# Fitting a minibinder to a RiboL-PSP-HEPN domain-containing protein

The surface this binder covers is helical, with a hydrophobic patch bordered by both positive and negative charges. It belongs to a RiboL-PSP-HEPN domain-containing protein from Bacillaceae.

Target sequence: MKRRITFSGENKSLEDIVNFYNLCKSALLKYKENIKKGLEIPEEFIGFTPEELDQHFKDKIEELENLICLDLLAAVEAKLRMDYLTRVYNRKKDHLSRIFRHIYKEKAERASLDEDILESWKEQYPQAKKYISDYKGALQLRHWLAHGRYWTPKLGKKYDLLTVYTICKNLVDYLQI

Starting binder: MLSVAEQREAAKSANKQELERMLNSALRQLRAAFAAGVPESEIAEIEGLIEDLVRRIKERSRQ

Here is the predicted structure of the unmutated complex.
């Protein structure tokens, strides 16, 4: 007998992730400002010029933004997988949910995000094609970031935090997941 | 592309890997049929094929 997954309730909203980013960025910038004022300079920053300090914290904020991008992309995957399972468990009657039940019979929770879930959405809702394609493009960034950035990626566009957030938000809002 | 009946016949002698490929093909067929708005009787034929393929995959997995 196949066990149903119980949802943890620990998956983050996109807004929770952005709020955490804003808090962390503010803390980093305040720390930099305190160092510039000469307030108890940590040993590792002794001798830094203001320009070196600015560059150091710019680099740290960029690293934070990469981590937030990963978290946003993972949060969207969780929403897609939870929607898939919810449609199966509640036996919704729409075409997408009928397709998902057939996938579930063999693959269960191991359904492919790309080939099973996203392709089914794209074919049943052709107007969603742009949003799905944008998200799949951003997943190439996720793969690069998650595996240590050791190769030069062939990304068709620049994926900064605002772009990744917009892609994720637009998809979640359009699919109502 | 093979008809649903031809696919059912081919499934009788297929190994697990062939059945898994046939299942993915049948799932694509189902998606396309829904998108094309074909009659429910044609949808049901494809759904029946998918159920047959899933059953056969499970049978092969016991061996």
């Amino acid at each position: 007998m196949k066990r149903r997954i119980t949802f943890s309730g620990e998956n983050k909203s996109l807004e929770d992730i952005v709020n955490f980013y804003n808090l962390c960025k503010s803390a980093l910038l305040k720390y930099k400002e305190n160092i510039k004022k000469g307030l108890e300079i940590p040993e590792e920053f002794i001798g830094f010029t203001p320009e070196e300090l600015d560059q150091h914290f710019k680099d740290k904020i960029e690293e934070l933004e990469n981590l937030i991008c990963l978290d946003l992309l993972a949060a969207v995957e969780a929403k897609l997988r939870m929607d898939y399972l919810t449609r199966v468990y509640n036996r919704k009657k729409d075409h997408l949910s009928r397709i998902f039940r057939h996938i579930y019979k063999e693959k269960a929770e191991r359904a492919s995000l790309d080939e099973d879930i996203l392709e089914s959405w794209k074919e049943q809702y052709p107007q969603a094609k742009k949003y799905i394609s944008d998200y799949k493009g951003a997943l190439q960034l996720r793969h690069w970031l998650a595996h240590g950035r050791y190769w030069t990626p062939k990304l068709g566009k620049k994926y900064d935090l605002l772009t990744v957030y917009t892609i994720c938000k637009n998809l979640v809002d359009y699919l109502q997941i | 592309m093979l008809s649903v009946a031809e696919q059912r016949e081919a499934a009788k002698s297929a190994n697990k890997q062939e059945l898994e490929r046939m299942l993915n093909s049948a799932l694509r067929q189902l998606r396309a049929a829904f998108a094309a708005g074909v009659p429910e009787s044609e949808i049901a034929e494809i759904e029946g094929l998918i159920e047959d393929l899933v059953r056969r995959i499970k049978e092969r997995s016991r061996q």

The binder has 63 residues, so those numbered 95 and above are always the target's. Its second and third helices form the interface. All structures and binding effects here come from computation, not measurement. Each mutant is made from, and compared with, the best design so far, called the working design.

## L to R at position 30, E to T at position 47

L30 rests against I99 and H102, while E47 forms a salt bridge with R98 and hydrogen-bonds to H102. The mutant is predicted to bind far less strongly. No reliable binding arrangement emerges. Burying a charge or losing the bridge could each explain this.

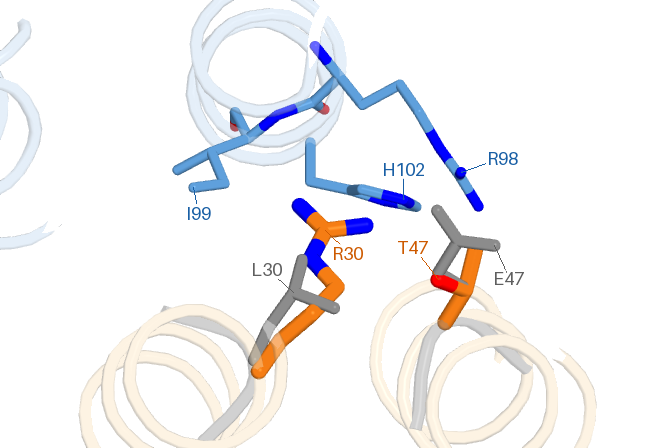
Substitutions at 30 and 47 by R98, I99 and H102, overlaid on the earlier pose (old side chains gray, new orange, target blue). Only one of the repeated predictions is pictured each time, with dashes for its possible hydrogen bonds; some don't hold up in repeat predictions, and the text doesn't count them.

## E to F at position 40, E to Q at position 47

Both glutamates pair with R98. The mutant is predicted to engage the target much more weakly than the working design. Its placement is uncertain, plausibly because neither replacement can balance the arginine's charge.

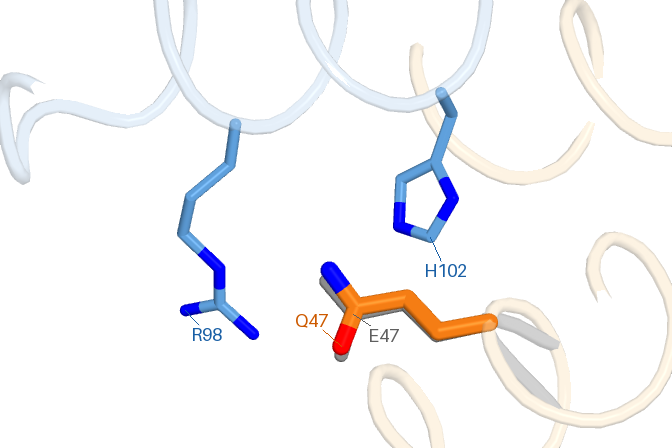
E to Q at 47 by R98 and H102, overlaid on the earlier pose.

## R to M at position 31, A to E at position 32

R31 lies along I99, E119 and S120, bridges to E123, and makes a backbone hydrogen bond with Q124. A32 grazes E123. These substitutions are predicted to leave a far poorer binder. It has no dependable pose; removing a positive charge and adding a negative one likely suits this acidic region badly.

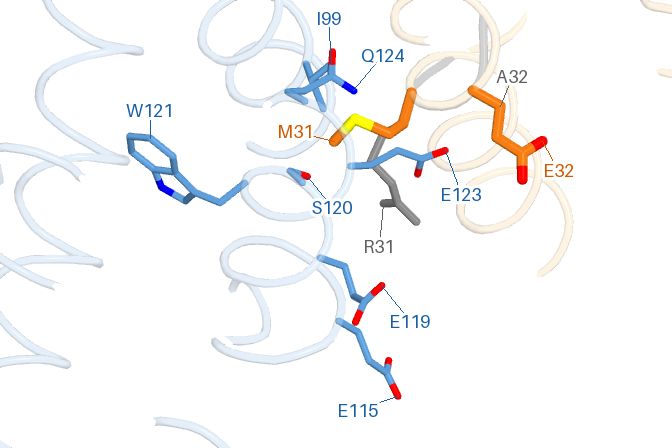
Substitutions at 31 and 32 near E119 and E123, overlaid on the earlier pose.

## N to D at position 24, F to V at position 34

N24 hydrogen-bonds to K107, and F34 covers H95, R98 and I99. The modelled grip loosens sharply. No convincing complex forms. Valine may be too short for this patch, though the aspartate could also contribute.

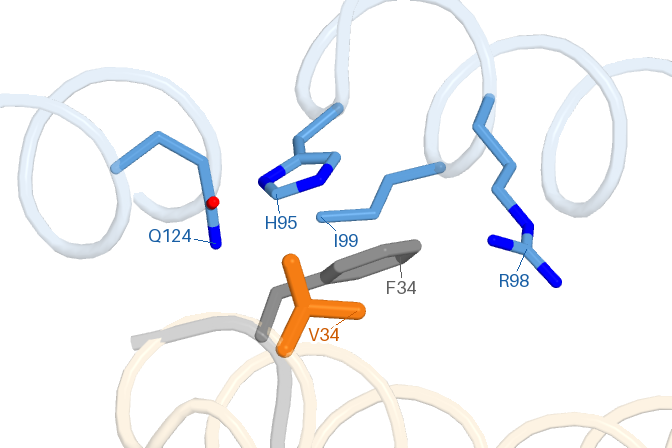
F to V at 34, with H95, R98 and I99.

## F to M at position 34, E to A at position 40

F34 and E40 both touch R98, by packing and by charge. This mutant is expected to bind much less strongly. Its position is unresolved, and the lost bridge may matter as much as the lost ring.

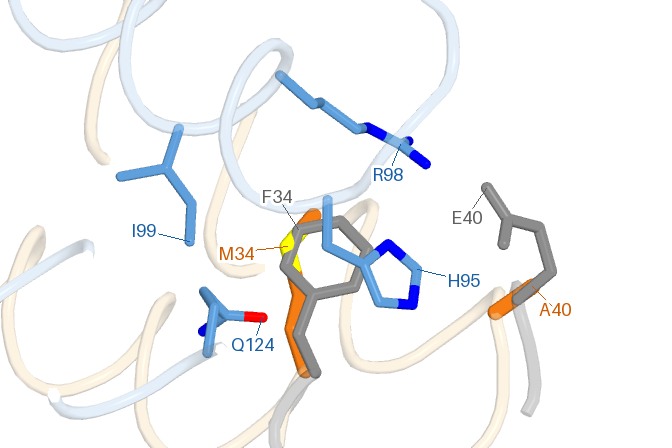
Substitutions at 34 and 40, with H95, R98 and I99.

## E to D at position 51

E51 forms a salt bridge with K105. The mutant is expected to engage the target more strongly. D51 keeps the bridge, and R31 gains a hydrogen bond to the E115 backbone. A shorter, less flexible acid may seat the binder better. D51 joins the working design.

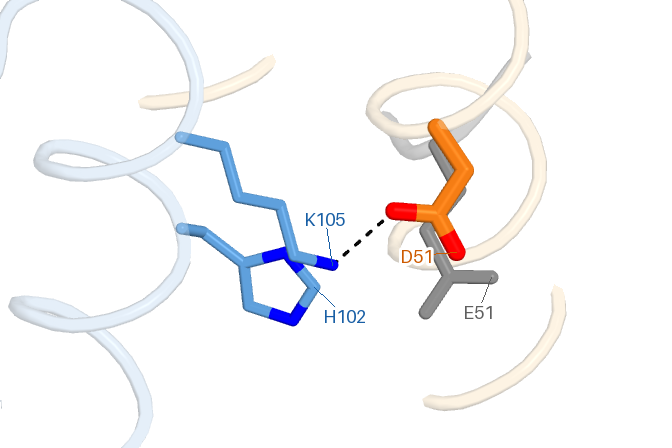
E to D at 51, with H102 and K105.

## K to R at position 58

K58 only brushes K105 and E106. Arginine is predicted to make a poorer binder. R58 hydrogen-bonds to the K105 backbone and R31 gains packing on E123, so the contacts do not explain the decline. K58 stays.

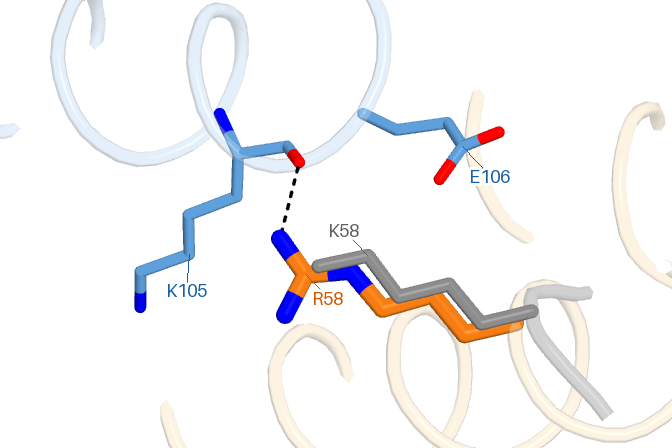
K to R at 58, with K105 and E106.

## L to F at position 23

L23 leans on E106. The predicted grip stays about the same. The ring also reaches K107, while R31 trades its E115 bond for packing on E123, so gains and losses may cancel. L23 stays.

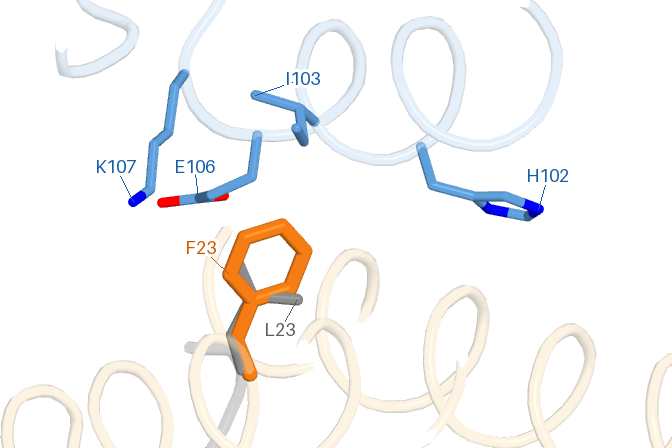
L to F at 23, with E106 and K107.

## Q to P at position 17, L to I at position 27

Q17 makes no lasting target contact; L27 sits against H102 and I103. The mutant is computed to bind far less strongly. I27 touches only I103, and proline may also distort the second helix.

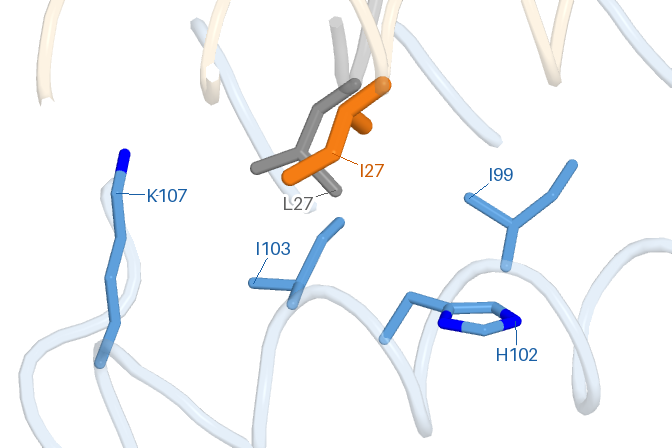
L to I at 27, with H102 and I103.

## V to I at position 54, I to L at position 57

V54 touches K105 and E106, and I57 touches E106. The mutant is predicted to engage the target far more weakly. Both positions lose E106, and the hydrogen bonds from N24 to K107 and R31 to E115 disappear. Small changes in shape apparently shift the whole fit.

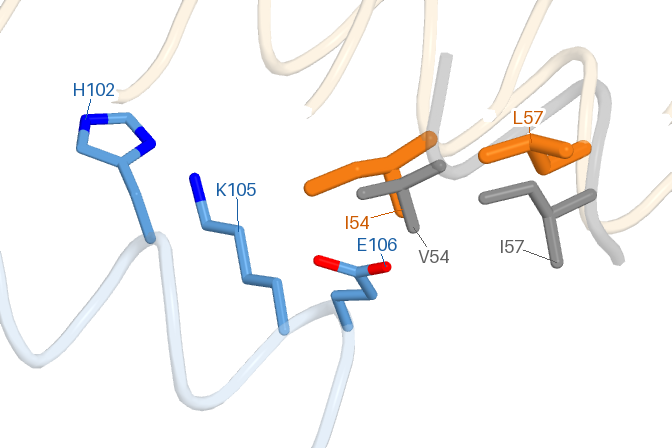
Substitutions at 54 and 57, with K105 and E106.

## V to I at position 4, F to R at position 34

V4, in the first helix, has no persistent target contact; F34 covers H95, R98 and I99. The pair is predicted to give a much poorer binder. No trustworthy pose results, perhaps because R34 brings positive charge beside R98.

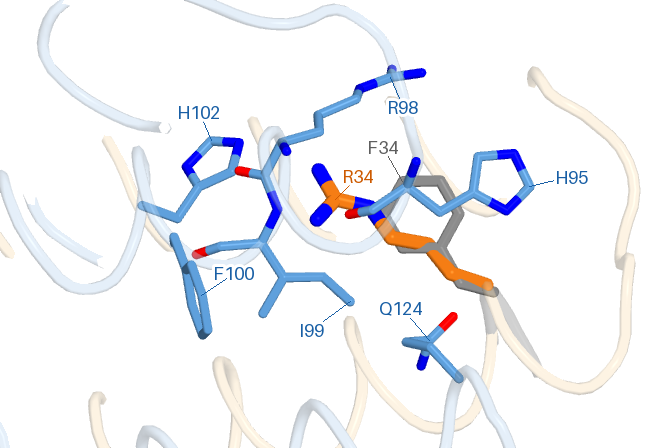
F to R at 34 by H95, R98 and I99, overlaid on the earlier pose.

## K to L at position 16, L to I at position 27

K16 holds no steady contact, while L27 meets H102 and I103. The computed grip loosens greatly. L16 adds no contact, and I27 again misses H102. That recurring gap suggests isoleucine fits poorly in these surroundings, though it is not tested alone.

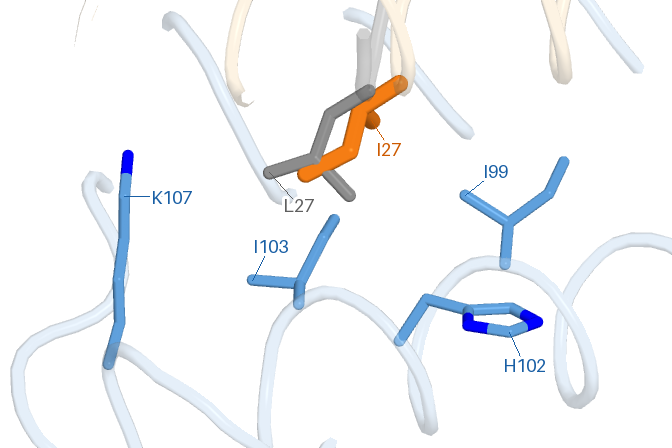
L to I at 27, with I99, H102 and I103.

## E to R at position 20, F to L at position 34

E20 sits close to the like-charged E106, and F34 covers H95, R98 and I99. The mutant is predicted to bind more strongly. R20 forms a salt bridge with E106, while L34 keeps H95 and I99 but leaves R98. Turning repulsion into attraction is an appealing explanation, but the two effects cannot be separated. Both substitutions are carried forward.

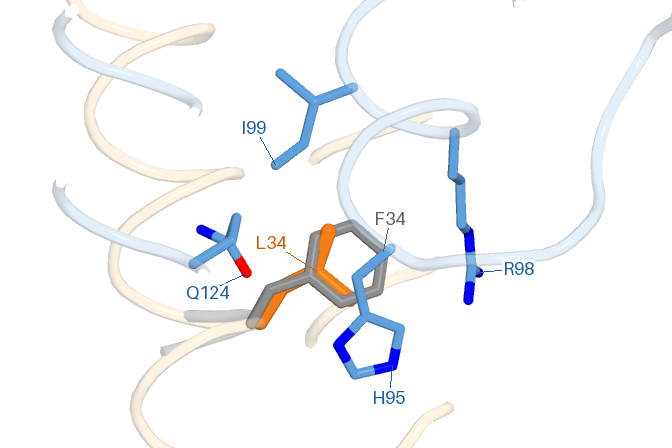
F to L at 34, with H95, R98 and I99.

## L to F at position 23, with R20 and L34 present

L23 still rests on E106. The mutant is expected to engage the target about as strongly as the working design. F23 again adds K107, apparently to little benefit, and is not kept.

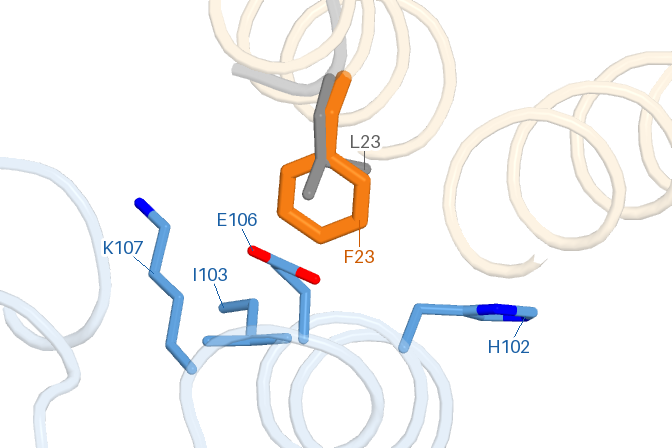
L to F at 23, with I103, E106 and K107.

## L to F at position 23, L to I at position 27

These leucines, a helical turn apart, cover E106, H102 and I103. Together the substitutions are predicted to make a better binder. F23 now touches I103 as well as E106 and K107, and I27 holds both H102 and I103. Since F23 alone changes little, the two side chains seem to complement each other, although R20 and L34 may also help accommodate isoleucine. Both enter the working design.

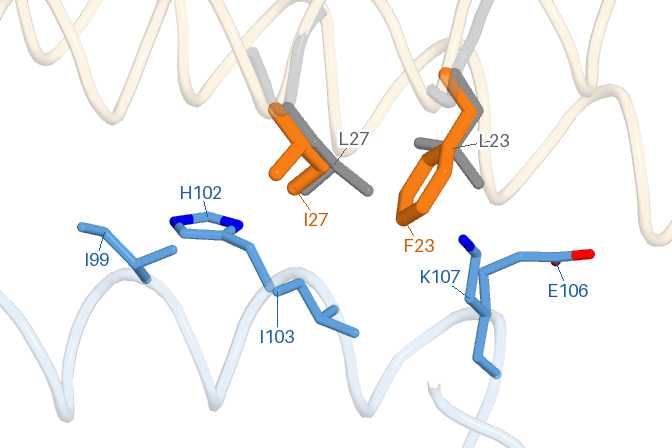
Substitutions at 23 and 27, with H102, I103, E106 and K107.

## E to K at position 47

E47 bridges to R98, and both packs against and hydrogen-bonds to H102. The predicted grip loosens drastically. No reliable pose remains, probably because lysine repels R98. This single substitution agrees with both earlier mutants that remove the acid here.

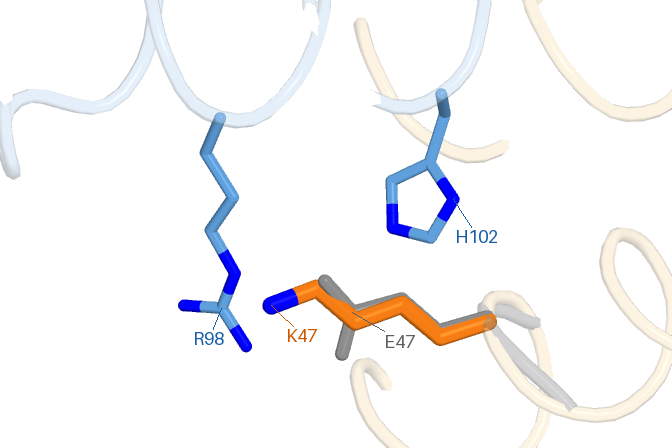
E to K at 47 by R98 and H102, overlaid on the earlier pose.

## R to K at position 31, A to V at position 35

R31's contacts include the E123 bridge and the E115 backbone bond; A35 skims E123 and Q124. The mutant is expected to bind less strongly. K31 gains a hydrogen bond to S120 but loses that bridge, the E115 bond and E119, while V35 remains peripheral. Lysine likely cannot match arginine's reach and multiple hydrogen-bond donors. Neither substitution is kept.

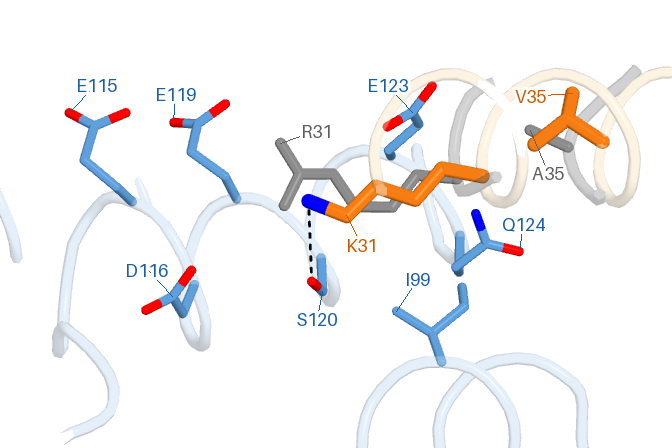
Substitutions at 31 and 35, with E115, S120 and E123.

## N to E at position 24

N24 hydrogen-bonds to K107. The mutant is predicted to engage the target about as strongly as before. E24 bridges to K107 but approaches the like-charged D116, and F23 loses I103 and K107. These effects plausibly cancel, and N24 stays.

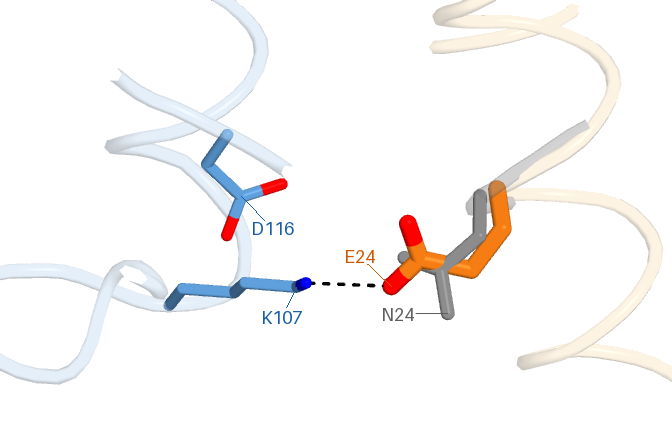
N to E at 24, with K107 and D116.

## What this target wants from a binder

The best design carries R20, F23, I27, L34 and D51, and is predicted to bind far better than the starting one.

Final binder: MLSVAEQREAAKSANKQELRRMFNSAIRQLRAALAAGVPESEIAEIEGLIDDLVRRIKERSRQ

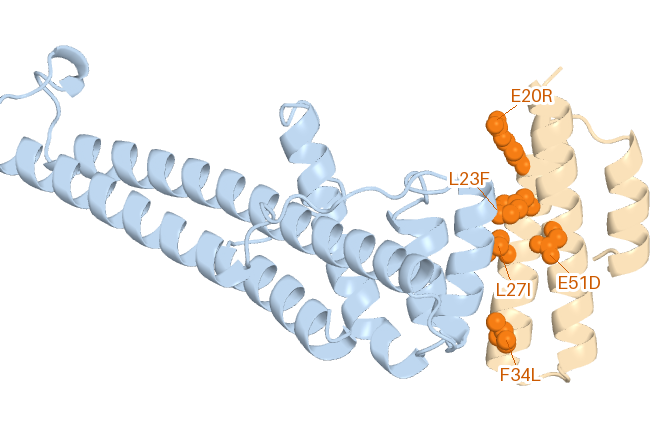
The final complex, with the target pale blue, the binder pale orange and side chains that differ from the start as orange spheres.

The predictions favor a hydrophobic center, with F23, I27, L30, L34 and I50 covering H95, I99, H102 and I103. Shape matters: phenylalanine at 23 and isoleucine at 27 help only as a pair here, and V54 and I57 are best left in place against K105 and E106.

Around that center, the predictions favor matched charges: acids at 40 and 47 for R98, aspartate at 51 for K105, and arginines at 20 for E106 and at 31 for E123. Neutral N24 suffices for K107.

They argue most clearly against a positive charge at 47. Mutants that put arginine at 30 or 34, replace R31 or E40, or add proline to the second helix also fare worse, though each carries a second substitution that may share the blame.